Scientist: The target is an ACT domain-containing protein from unclassified Acidobacteriota.

Target sequence: MPVVPQLVVTAANRPGTLARVCETLAAGRVNITGLDCSGPQRQIRLLVNNTGRAERLLRKAGVRARVEEVLAVTLPDRPGSLARVARKLARAGININYGYATVPRGSRRATIVLGVGSPRRAARRAR

Starting minibinder sequence: MSEEDRNAFKELSKGWVAKYQNSGVSRKEIEEMLEFRKEQAAKLPPGSIAAVFYEAQIEILEEILKR

Predicted complex (target, then binder):
Amino acid sequence: MPVVPQLVVTAANRPGTLARVCETLAAGRVNITGLDCSGPQRQIRLLVNNTGRAERLLRKAGVRARVEEVLAVTLPDRPGSLARVARKLARAGININYGYATVPRGSRRATIVLGVGSPRRAARRAR
Amino acid sequence: MSEEDRNAFKELSKGWVAKYQNSGVSRKEIEEMLEFRKEQAAKLPPGSIAAVFYEAQIEILEEILKR
């Protein structure tokens, strides 16, 4: 399973932070390819097309963010695709800390993003 | 969409969602998480794999709120 970088904005509970993040990245010509703002403590989690540039842009804009690694699995839109992934993770003994899906509007394909304790070890064990 | 897909992911996710209960997350916060996922699912094609992923989470959150 692919391991990818994800940005986490740590002061996301302040009003207007999501708008400022989106505007900052758009002005710097970085595309957001995945977004979740619904987990505990309301942290904003982002996948982008250029993580290093996004991190620098956010820092210059006064937005605190860190990079962490996550599992990102692109699923075909077919019966059994989600069950197959779930069984691979269960067999590997991988505990999920959080998860979200990222899709273009109207798309039937999805990338499932999973936060886990040791992403590189999890990806190796669940290949 | 396969019911097997939904059930398998629900089983895998039970530990993840149970952390919300055990971490002191309020009922109101759980309701907000539920509403957000309903909003995301509503934007997706019915029966798509991403919609099923969110529907599995919605079911777990609704079970928590019944307690």

Colleague: Every structure and change in binding here is a computed prediction, not a measurement.

Scientist: In the first trial, do S48V and F53V make the binder bind better?

Colleague: No, predicted binding stays about the same, so the starting design remains the template, the best design so far. On binder helix 3, Phe53 lies against the target's Leu82, Gly99, Tyr100, Ala101 and Ile112, while valine reaches only Ala101. Loop residue 48 leaves target Arg108 and just grazes Asp77. The binder's Tyr54 loses a hydrogen bond to the target backbone and its Gln57 gains one, so losses and gains may cancel.

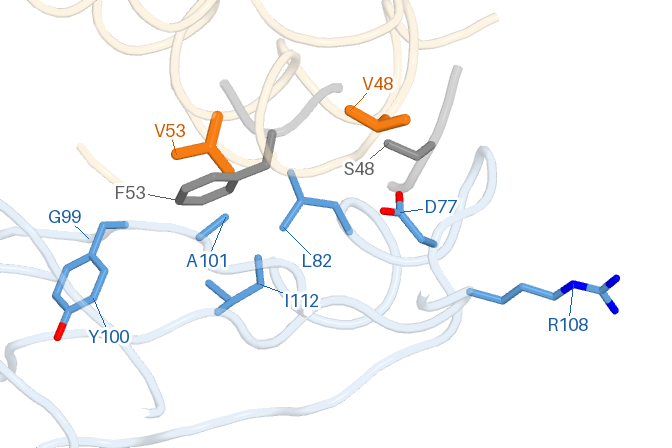
F53V and S48V, with old side chains gray, new ones orange and target residues blue, including Leu82, Ala101 and Arg108. Here and below, any dashes link polar atoms that lie close in one sampled model; some don't hold up in repeat predictions, and the text doesn't count them.

Scientist: Are Y20A and I49V bad news for binding?

Colleague: No, the prediction is neutral, and the template stays. Alanine on helix 1 gives up Tyr20's contact with target Pro40, but the binder's Met33 now meets Gly39 and Pro40, perhaps compensating. On helix 3, Val49 loses target Leu82 and picks up Ala110, keeping Leu75 and its backbone hydrogen bond to Asp77.

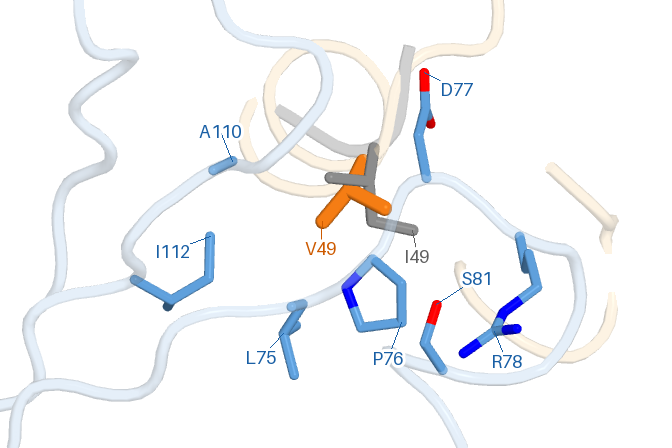
I49V beside target Leu75, Asp77 and Ala110.

Scientist: How would you characterise the impact of M1S and F9M on the bound state?

Colleague: It is predicted to be stabilised, and both mutations enter the template. Ser1 brushes target Pro79 and Gly80, where Met1 has no lasting contact. On helix 1, Met9 rests against target Leu82 just as phenylalanine does, and the binder's Ile49 gains contact with Asp77 and Arg78. A flexible hydrophobic chain may fit here more easily than a rigid ring, but neither mutation can take the credit alone.

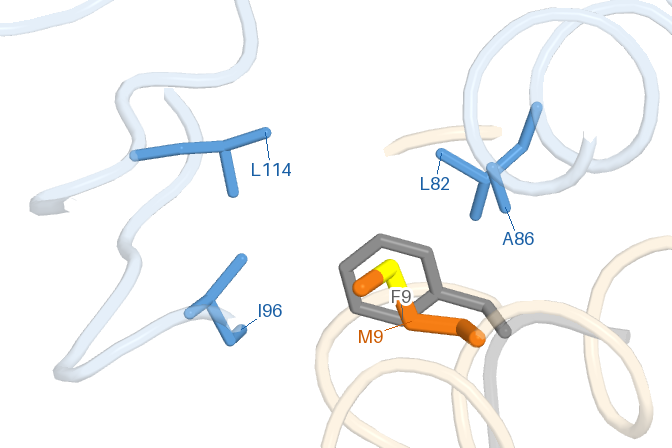
F9M with target Leu82, Ala86, Ile96 and Leu114.

Scientist: Should I prioritise S1Q with F53L when choosing binders to make?

Colleague: No, predicted binding falls, so leave them out. Gln1 skims the same target loop as serine. Leu53 keeps target Tyr100 and Ala101 but loses Leu82, Gly99 and Ile112, and the binder's Asp5 and Tyr54 lose hydrogen bonds to the backbones of Leu82 and Ala101. Poorer filling may contribute, but the earlier pair with the even smaller Val53 is neutral, so size alone doesn't explain it.

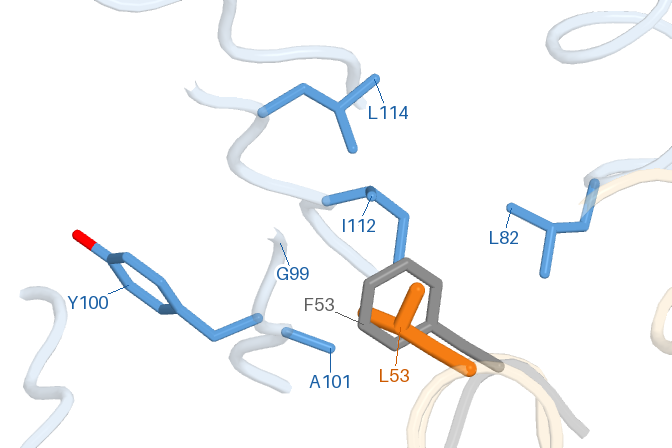
F53L among target Leu82, Tyr100, Ala101 and Ile112.

Scientist: Rank L44Y against the template. Which binds more strongly?

Colleague: The variant appears stronger in the prediction and becomes the template. Leu44, in the loop between helices 2 and 3, has no stable contact at this stage, whereas tyrosine leans on target Val103. The longer aromatic side chain probably bridges the gap to that hydrophobic strand residue.

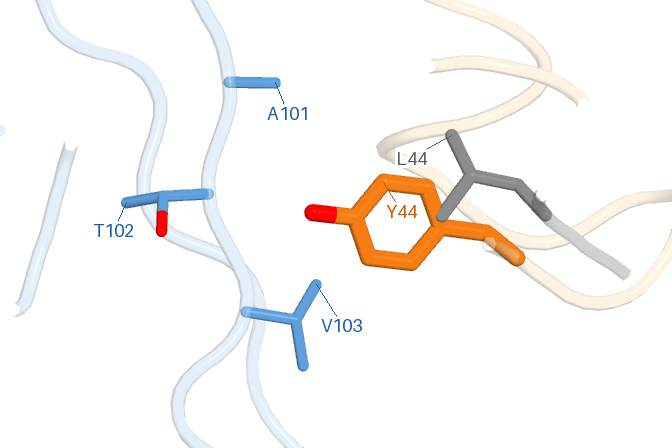
L44Y near target Ala101, Thr102 and Val103.

Scientist: Quick question: do E29Q and F36I improve binding?

Colleague: Yes, predicted binding goes up, and both helix 2 mutations carry forward. Glu29 hardly reaches target Pro40, while Gln29 hydrogen-bonds to its backbone; an amide can donate to a carbonyl, which a carboxylate cannot. Ile36 keeps phenylalanine's contact with target Ser38, and the binder's Arg37 gains a bond to that serine's backbone. The new bonds are a plausible cause, though the mutations aren't tested separately.

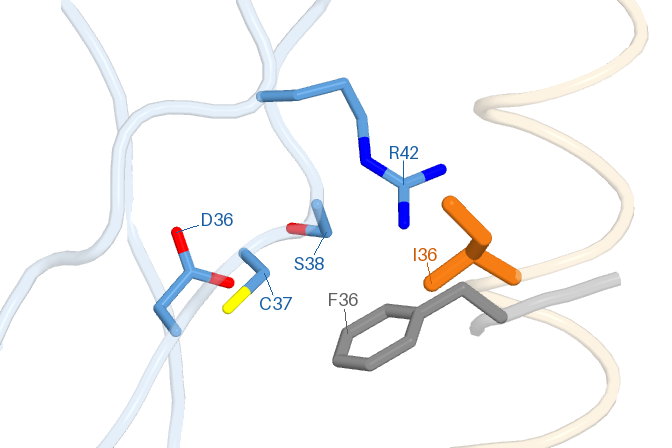
F36I beside target Cys37, Ser38 and Arg42.

Scientist: Frankly, are I36Q and I49V bad news?

Colleague: No, they are neutral in the model, and neither is adopted. Gln36 still sits against target Ser38, although the binder's Arg37 loses a hydrogen bond there. Val49 preserves isoleucine's contacts with target Leu75, Asp77, Leu82 and Ala110. Its bond to Asp77 uses the binder's backbone, which may help explain why a shorter side chain serves.

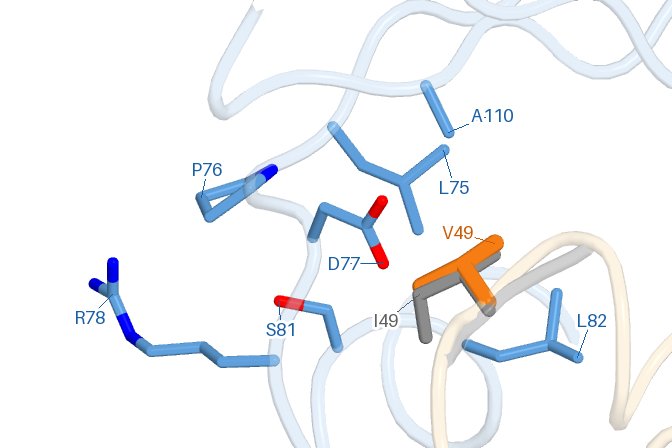
I49V with target Leu75, Asp77, Leu82 and Ala110.

Scientist: What do A8S and L12N do to the bound state?

Colleague: It is predicted to be greatly destabilised, so the template stands. Both sit on helix 1, where Ser8 retains alanine's contact with target Ala83. Leu12 covers a hydrophobic patch of target Ala86, Leu89 and Ile96. Asn12 loses Leu89 and makes hydrogen bonds with the backbone at Ala86, Ile94 and Ile96. Those probably fail to repay the cost of burying polar groups, though the serine may share the blame.

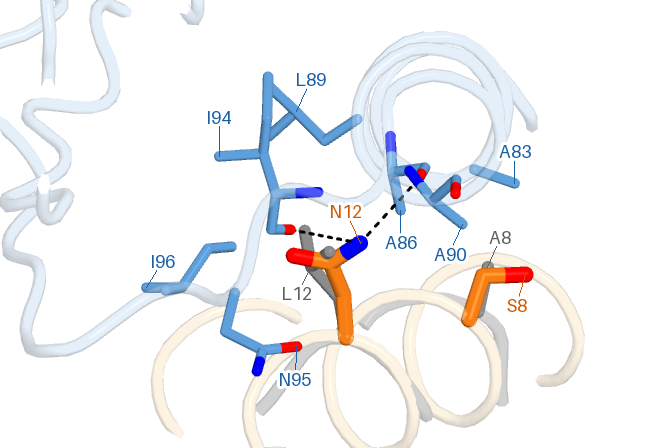
L12N and A8S facing target Ala83, Ala86, Leu89 and Ile96.

Scientist: Does a binder with D5S and Y20F deserve priority?

Colleague: No, predicted binding falls sharply, and the pair is dropped. Asp5 on helix 1 hydrogen-bonds to the backbone of target Gly80, Leu82 and Ala83, where a helix begins and exposed amide groups typically welcome a negative charge. Of those bonds, serine keeps only the one to Ala83. Phe20 meets target Pro40 as tyrosine does, so I suspect the lost aspartate, though this trial doesn't isolate it.

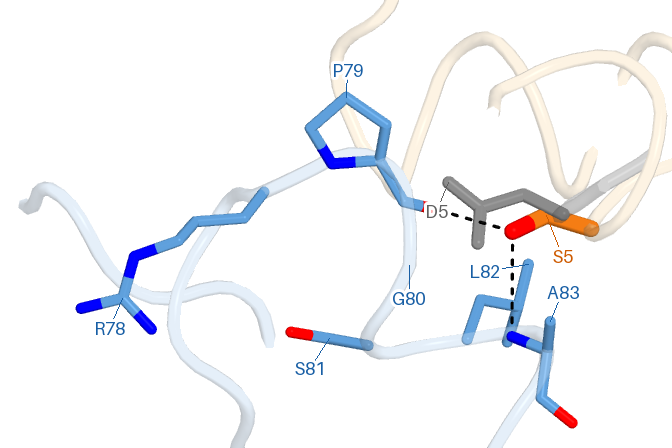
D5S beside target Gly80, Ser81, Leu82 and Ala83.

Scientist: Which binds more strongly, E4Q or the template?

Colleague: Neither; they look equivalent in the prediction, so Glu4 stays. Either side chain on helix 1 only grazes target Ala83, suggesting that the charge matters little here.

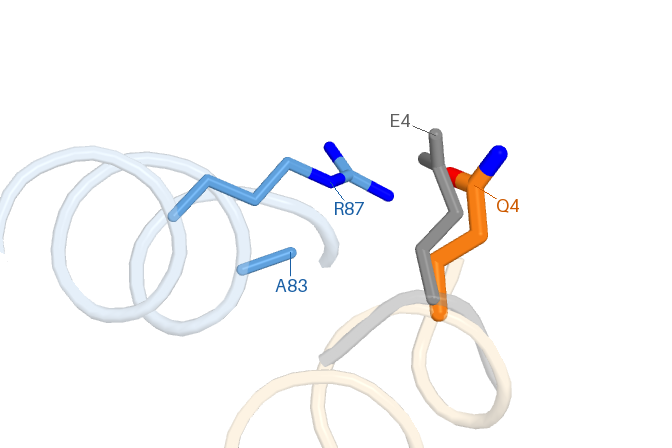
E4Q near target Ala83 and Arg87.

Scientist: Does R37K make the binder bind better?

Colleague: Yes, computed binding goes up, and Lys37 joins the template. On helix 2, it keeps arginine's contact and a hydrogen bond with target Ser38 but loses the bond to that residue's backbone. The gains lie elsewhere: the binder's Trp16 and Lys19 bond to the backbones of target Ile96 and Asn97, and binder Met33 meets Gly39, although binder Tyr20 leaves Pro40. The slimmer lysine may let the helices settle differently, since its own contacts don't explain the improvement.

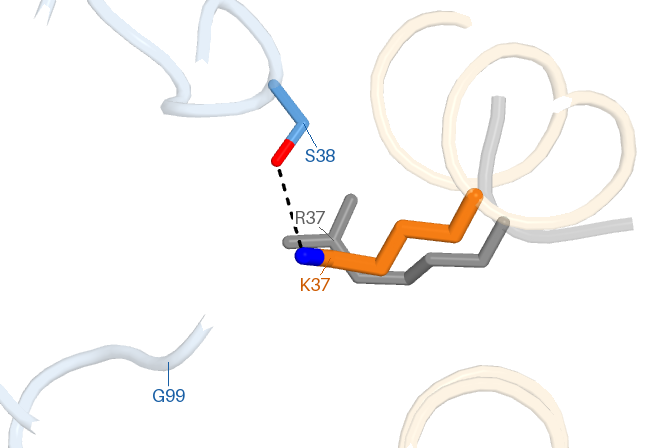
R37K with target Ser38 and Gly99.

Scientist: Is K19M bad news for binding?

Colleague: Yes, predicted binding suffers, and Lys19 stays. This helix 1 lysine hydrogen-bonds to the backbone of target Asn97. Methionine still touches Asn97, but its side chain has no donor, so the polar tip seems to be what counts.

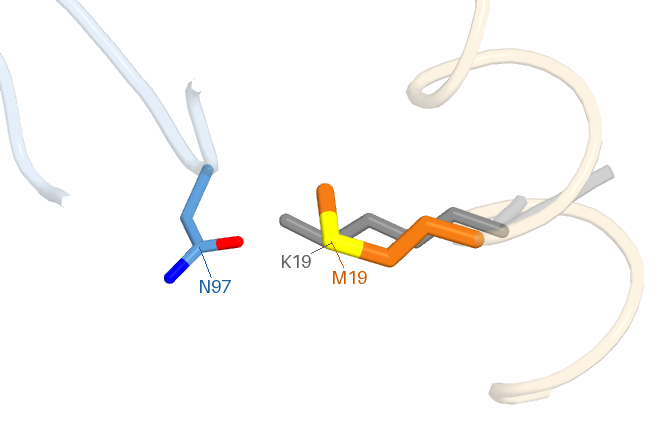
K19M next to target Asn97.

Scientist: How do Y44L and A50P affect the bound state?

Colleague: The modelled complex is strongly destabilised, and neither is kept. Returning to leucine removes the loop's contact with target Val103. Pro50, early in helix 3, presses on target Ala101, Val103 and Ala110, whereas alanine only skims Ala101 and Val103. The binder's Lys19 also loses its bond to Asn97. Undoing the favourable tyrosine probably hurts, and proline may crowd the site or constrain the helix, but their shares are unknown.

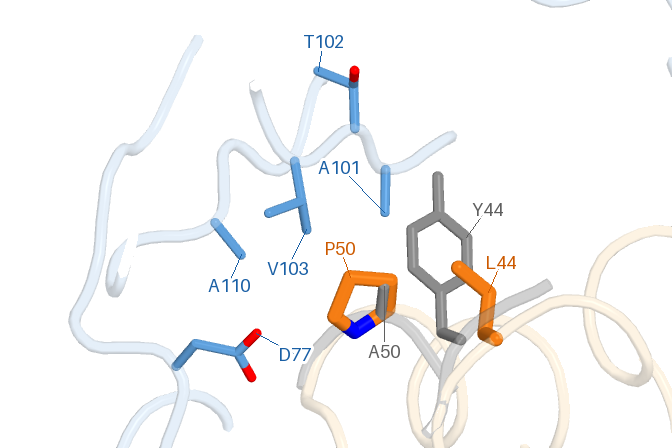
A50P and Y44L near target Ala101, Val103 and Ala110.

Scientist: Should I prioritise E4I?

Colleague: There is no particular reason to; predicted binding is about the same, and the template is unchanged. Glu4 brushes target Ala83, and isoleucine adds only a glancing touch on Arg87. The position seems too peripheral for a hydrophobic side chain to bury much surface.

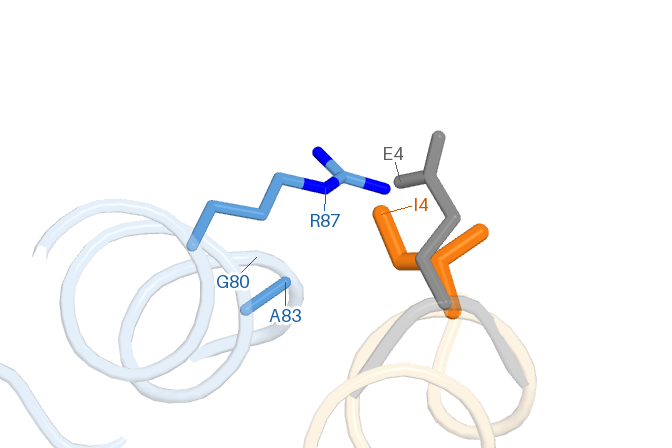
E4I with target Gly80, Ala83 and Arg87.

Scientist: How does Y54F rank against the template?

Colleague: The template is predicted to bind more strongly and is retained. Either ring on helix 3 lies against target Tyr100 and Ala101, but phenylalanine lacks the hydroxyl and loses the hydrogen bond to Ala101's backbone. The binder's Lys19 also loses its bond, while its Trp16 switches from target Ile96 to Asn97. The hydroxyl appears to help hold the binder against this strand.

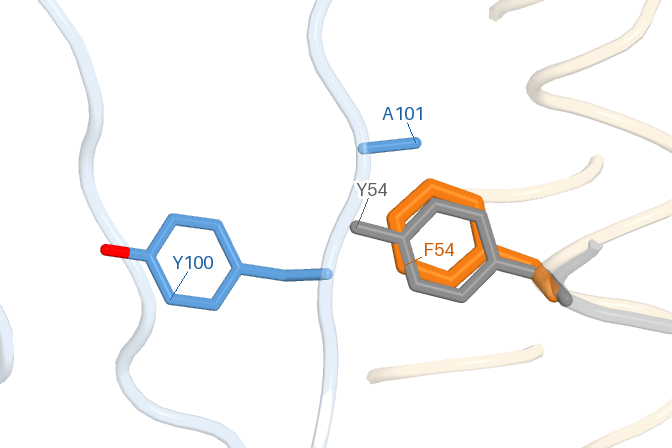
Y54F against target Tyr100 and Ala101.

Scientist: Do K19M and K43Q together improve binding?

Colleague: No, the variant is expected to bind worse and is set aside. Met19 again replaces a hydrogen bond to target Asn97's backbone with simple contact. Position 43 on helix 2 has no lasting target contact as either residue. Since K19M is unfavourable alone, it probably accounts for this result.

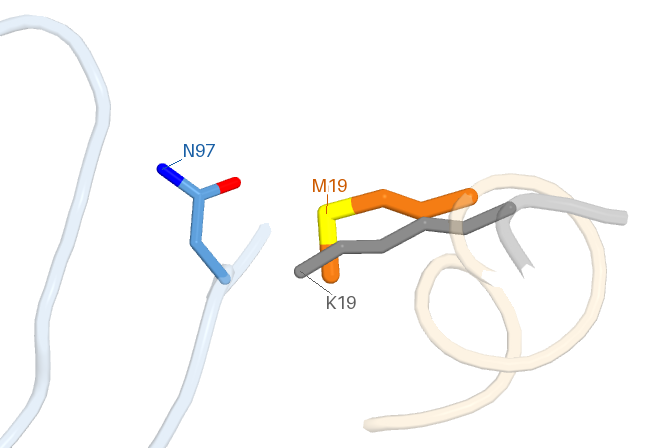
K19M beside target Asn97.

Scientist: Is E32D bad news, then?

Colleague: No, the prediction is neutral, and Glu32 remains. Both acids form a salt bridge from helix 2 to target Arg42, whose long, flexible side chain can presumably accommodate the shorter partner.

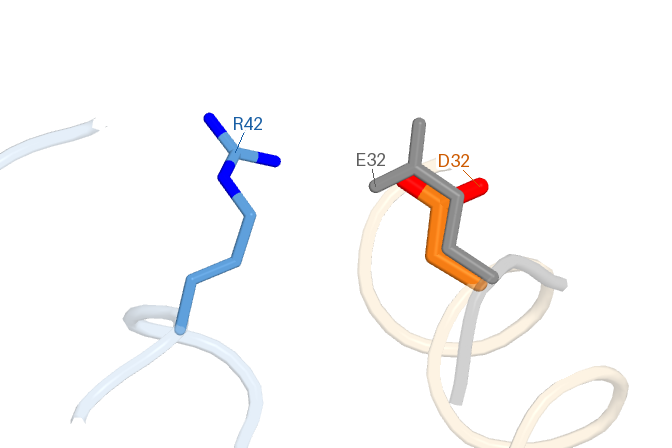
E32D opposite target Arg42.

Scientist: How would you describe the effect of D5F on the bound state?

Colleague: It is heavily destabilised in the prediction, so Asp5 stays. Phenylalanine lies against target Leu82, Ala83 and Ala86 but forfeits the hydrogen bonds to the backbone of Gly80, Leu82 and Ala83. Other contacts shift too, with the binder's Lys19 and Gln29 losing bonds while its Leu12 and Lys37 gain them. This mutation comes alone, which strengthens the inference that hydrophobic contact cannot replace aspartate capping the target helix.

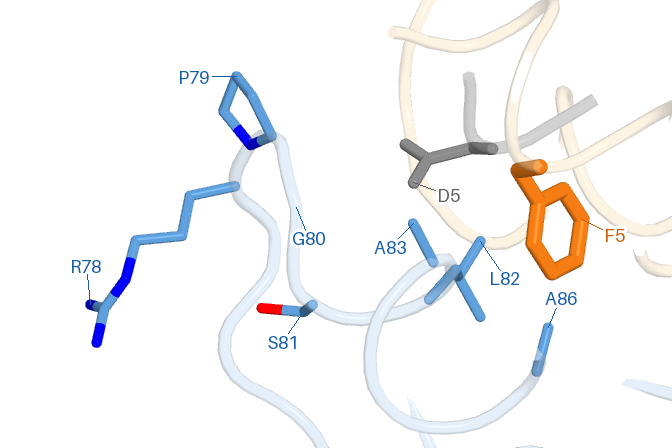
D5F with target Gly80, Leu82, Ala83 and Ala86.

Scientist: Would you prioritise I36V?

Colleague: Not particularly; expected binding is essentially unchanged, and the template keeps Ile36. Valine touches target Ser38 as isoleucine does. Phenylalanine and glutamine make that contact too, so it seems to demand no special chemistry.

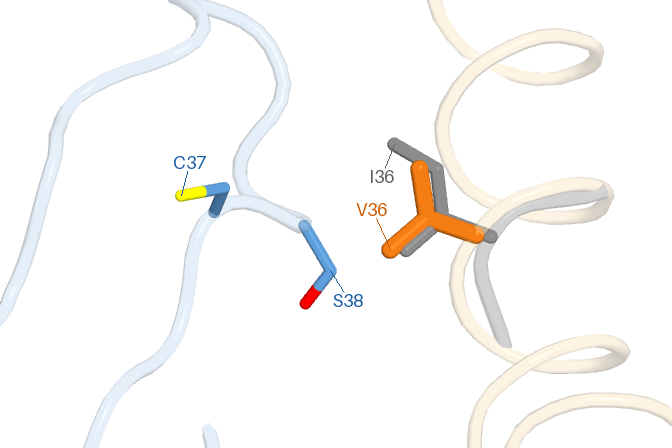
I36V beside target Cys37 and Ser38.

Scientist: Which design is best overall?

Colleague: The one carrying M1S, F9M, E29Q, F36I, R37K and L44Y. It is predicted to bind far better than the starting design, and its interface is modelled with confidence.

Final sequence: SSEEDRNAMKELSKGWVAKYQNSGVSRKQIEEMLEIKKEQAAKYPPGSIAAVFYEAQIEILEEILKR

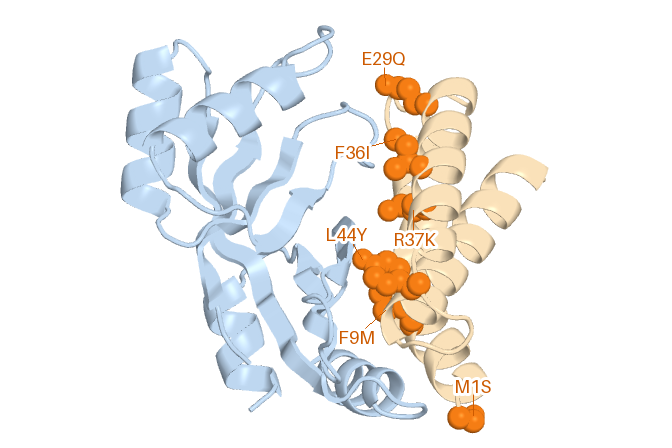
The whole final complex, with the target pale blue, the binder pale orange and side chains that differ from the start as orange spheres.

Scientist: So what does this target want from a binder?

Colleague: The predictions favour hydrogen bonds to the target's backbone around a hydrophobic centre. On binder helix 1, that means aspartate at 5 to cap the helix at target Leu82, and nonpolar Met9 and Leu12 over the patch formed by Leu82, Ala86, Leu89 and Ile96. The binder's Trp16 and Lys19 supply donors for the backbone of target Ile96 and Asn97.

On helix 3, they favour a branched hydrophobic residue at 49 and tyrosine, with its hydroxyl, at 54. Phenylalanine gives the broadest contact at 53, though the evidence that it is required is mixed. In the preceding loop, Tyr44 reaches target Val103 where leucine falls short. Helix 2 does best with Lys37 at target Ser38, alongside Gln29 bonding to target Pro40 and either acid at 32 facing target Arg42. Binder positions 4 and 36 look tolerant.

The predictions argue against replacing Asp5 or stripping the donor from Lys19 or Tyr54. They also disfavour making 8 and 12 polar together, and pairing proline at 50 with the loss of Tyr44. Added contacts are no guarantee, since several variants gain some and are still predicted to bind far worse.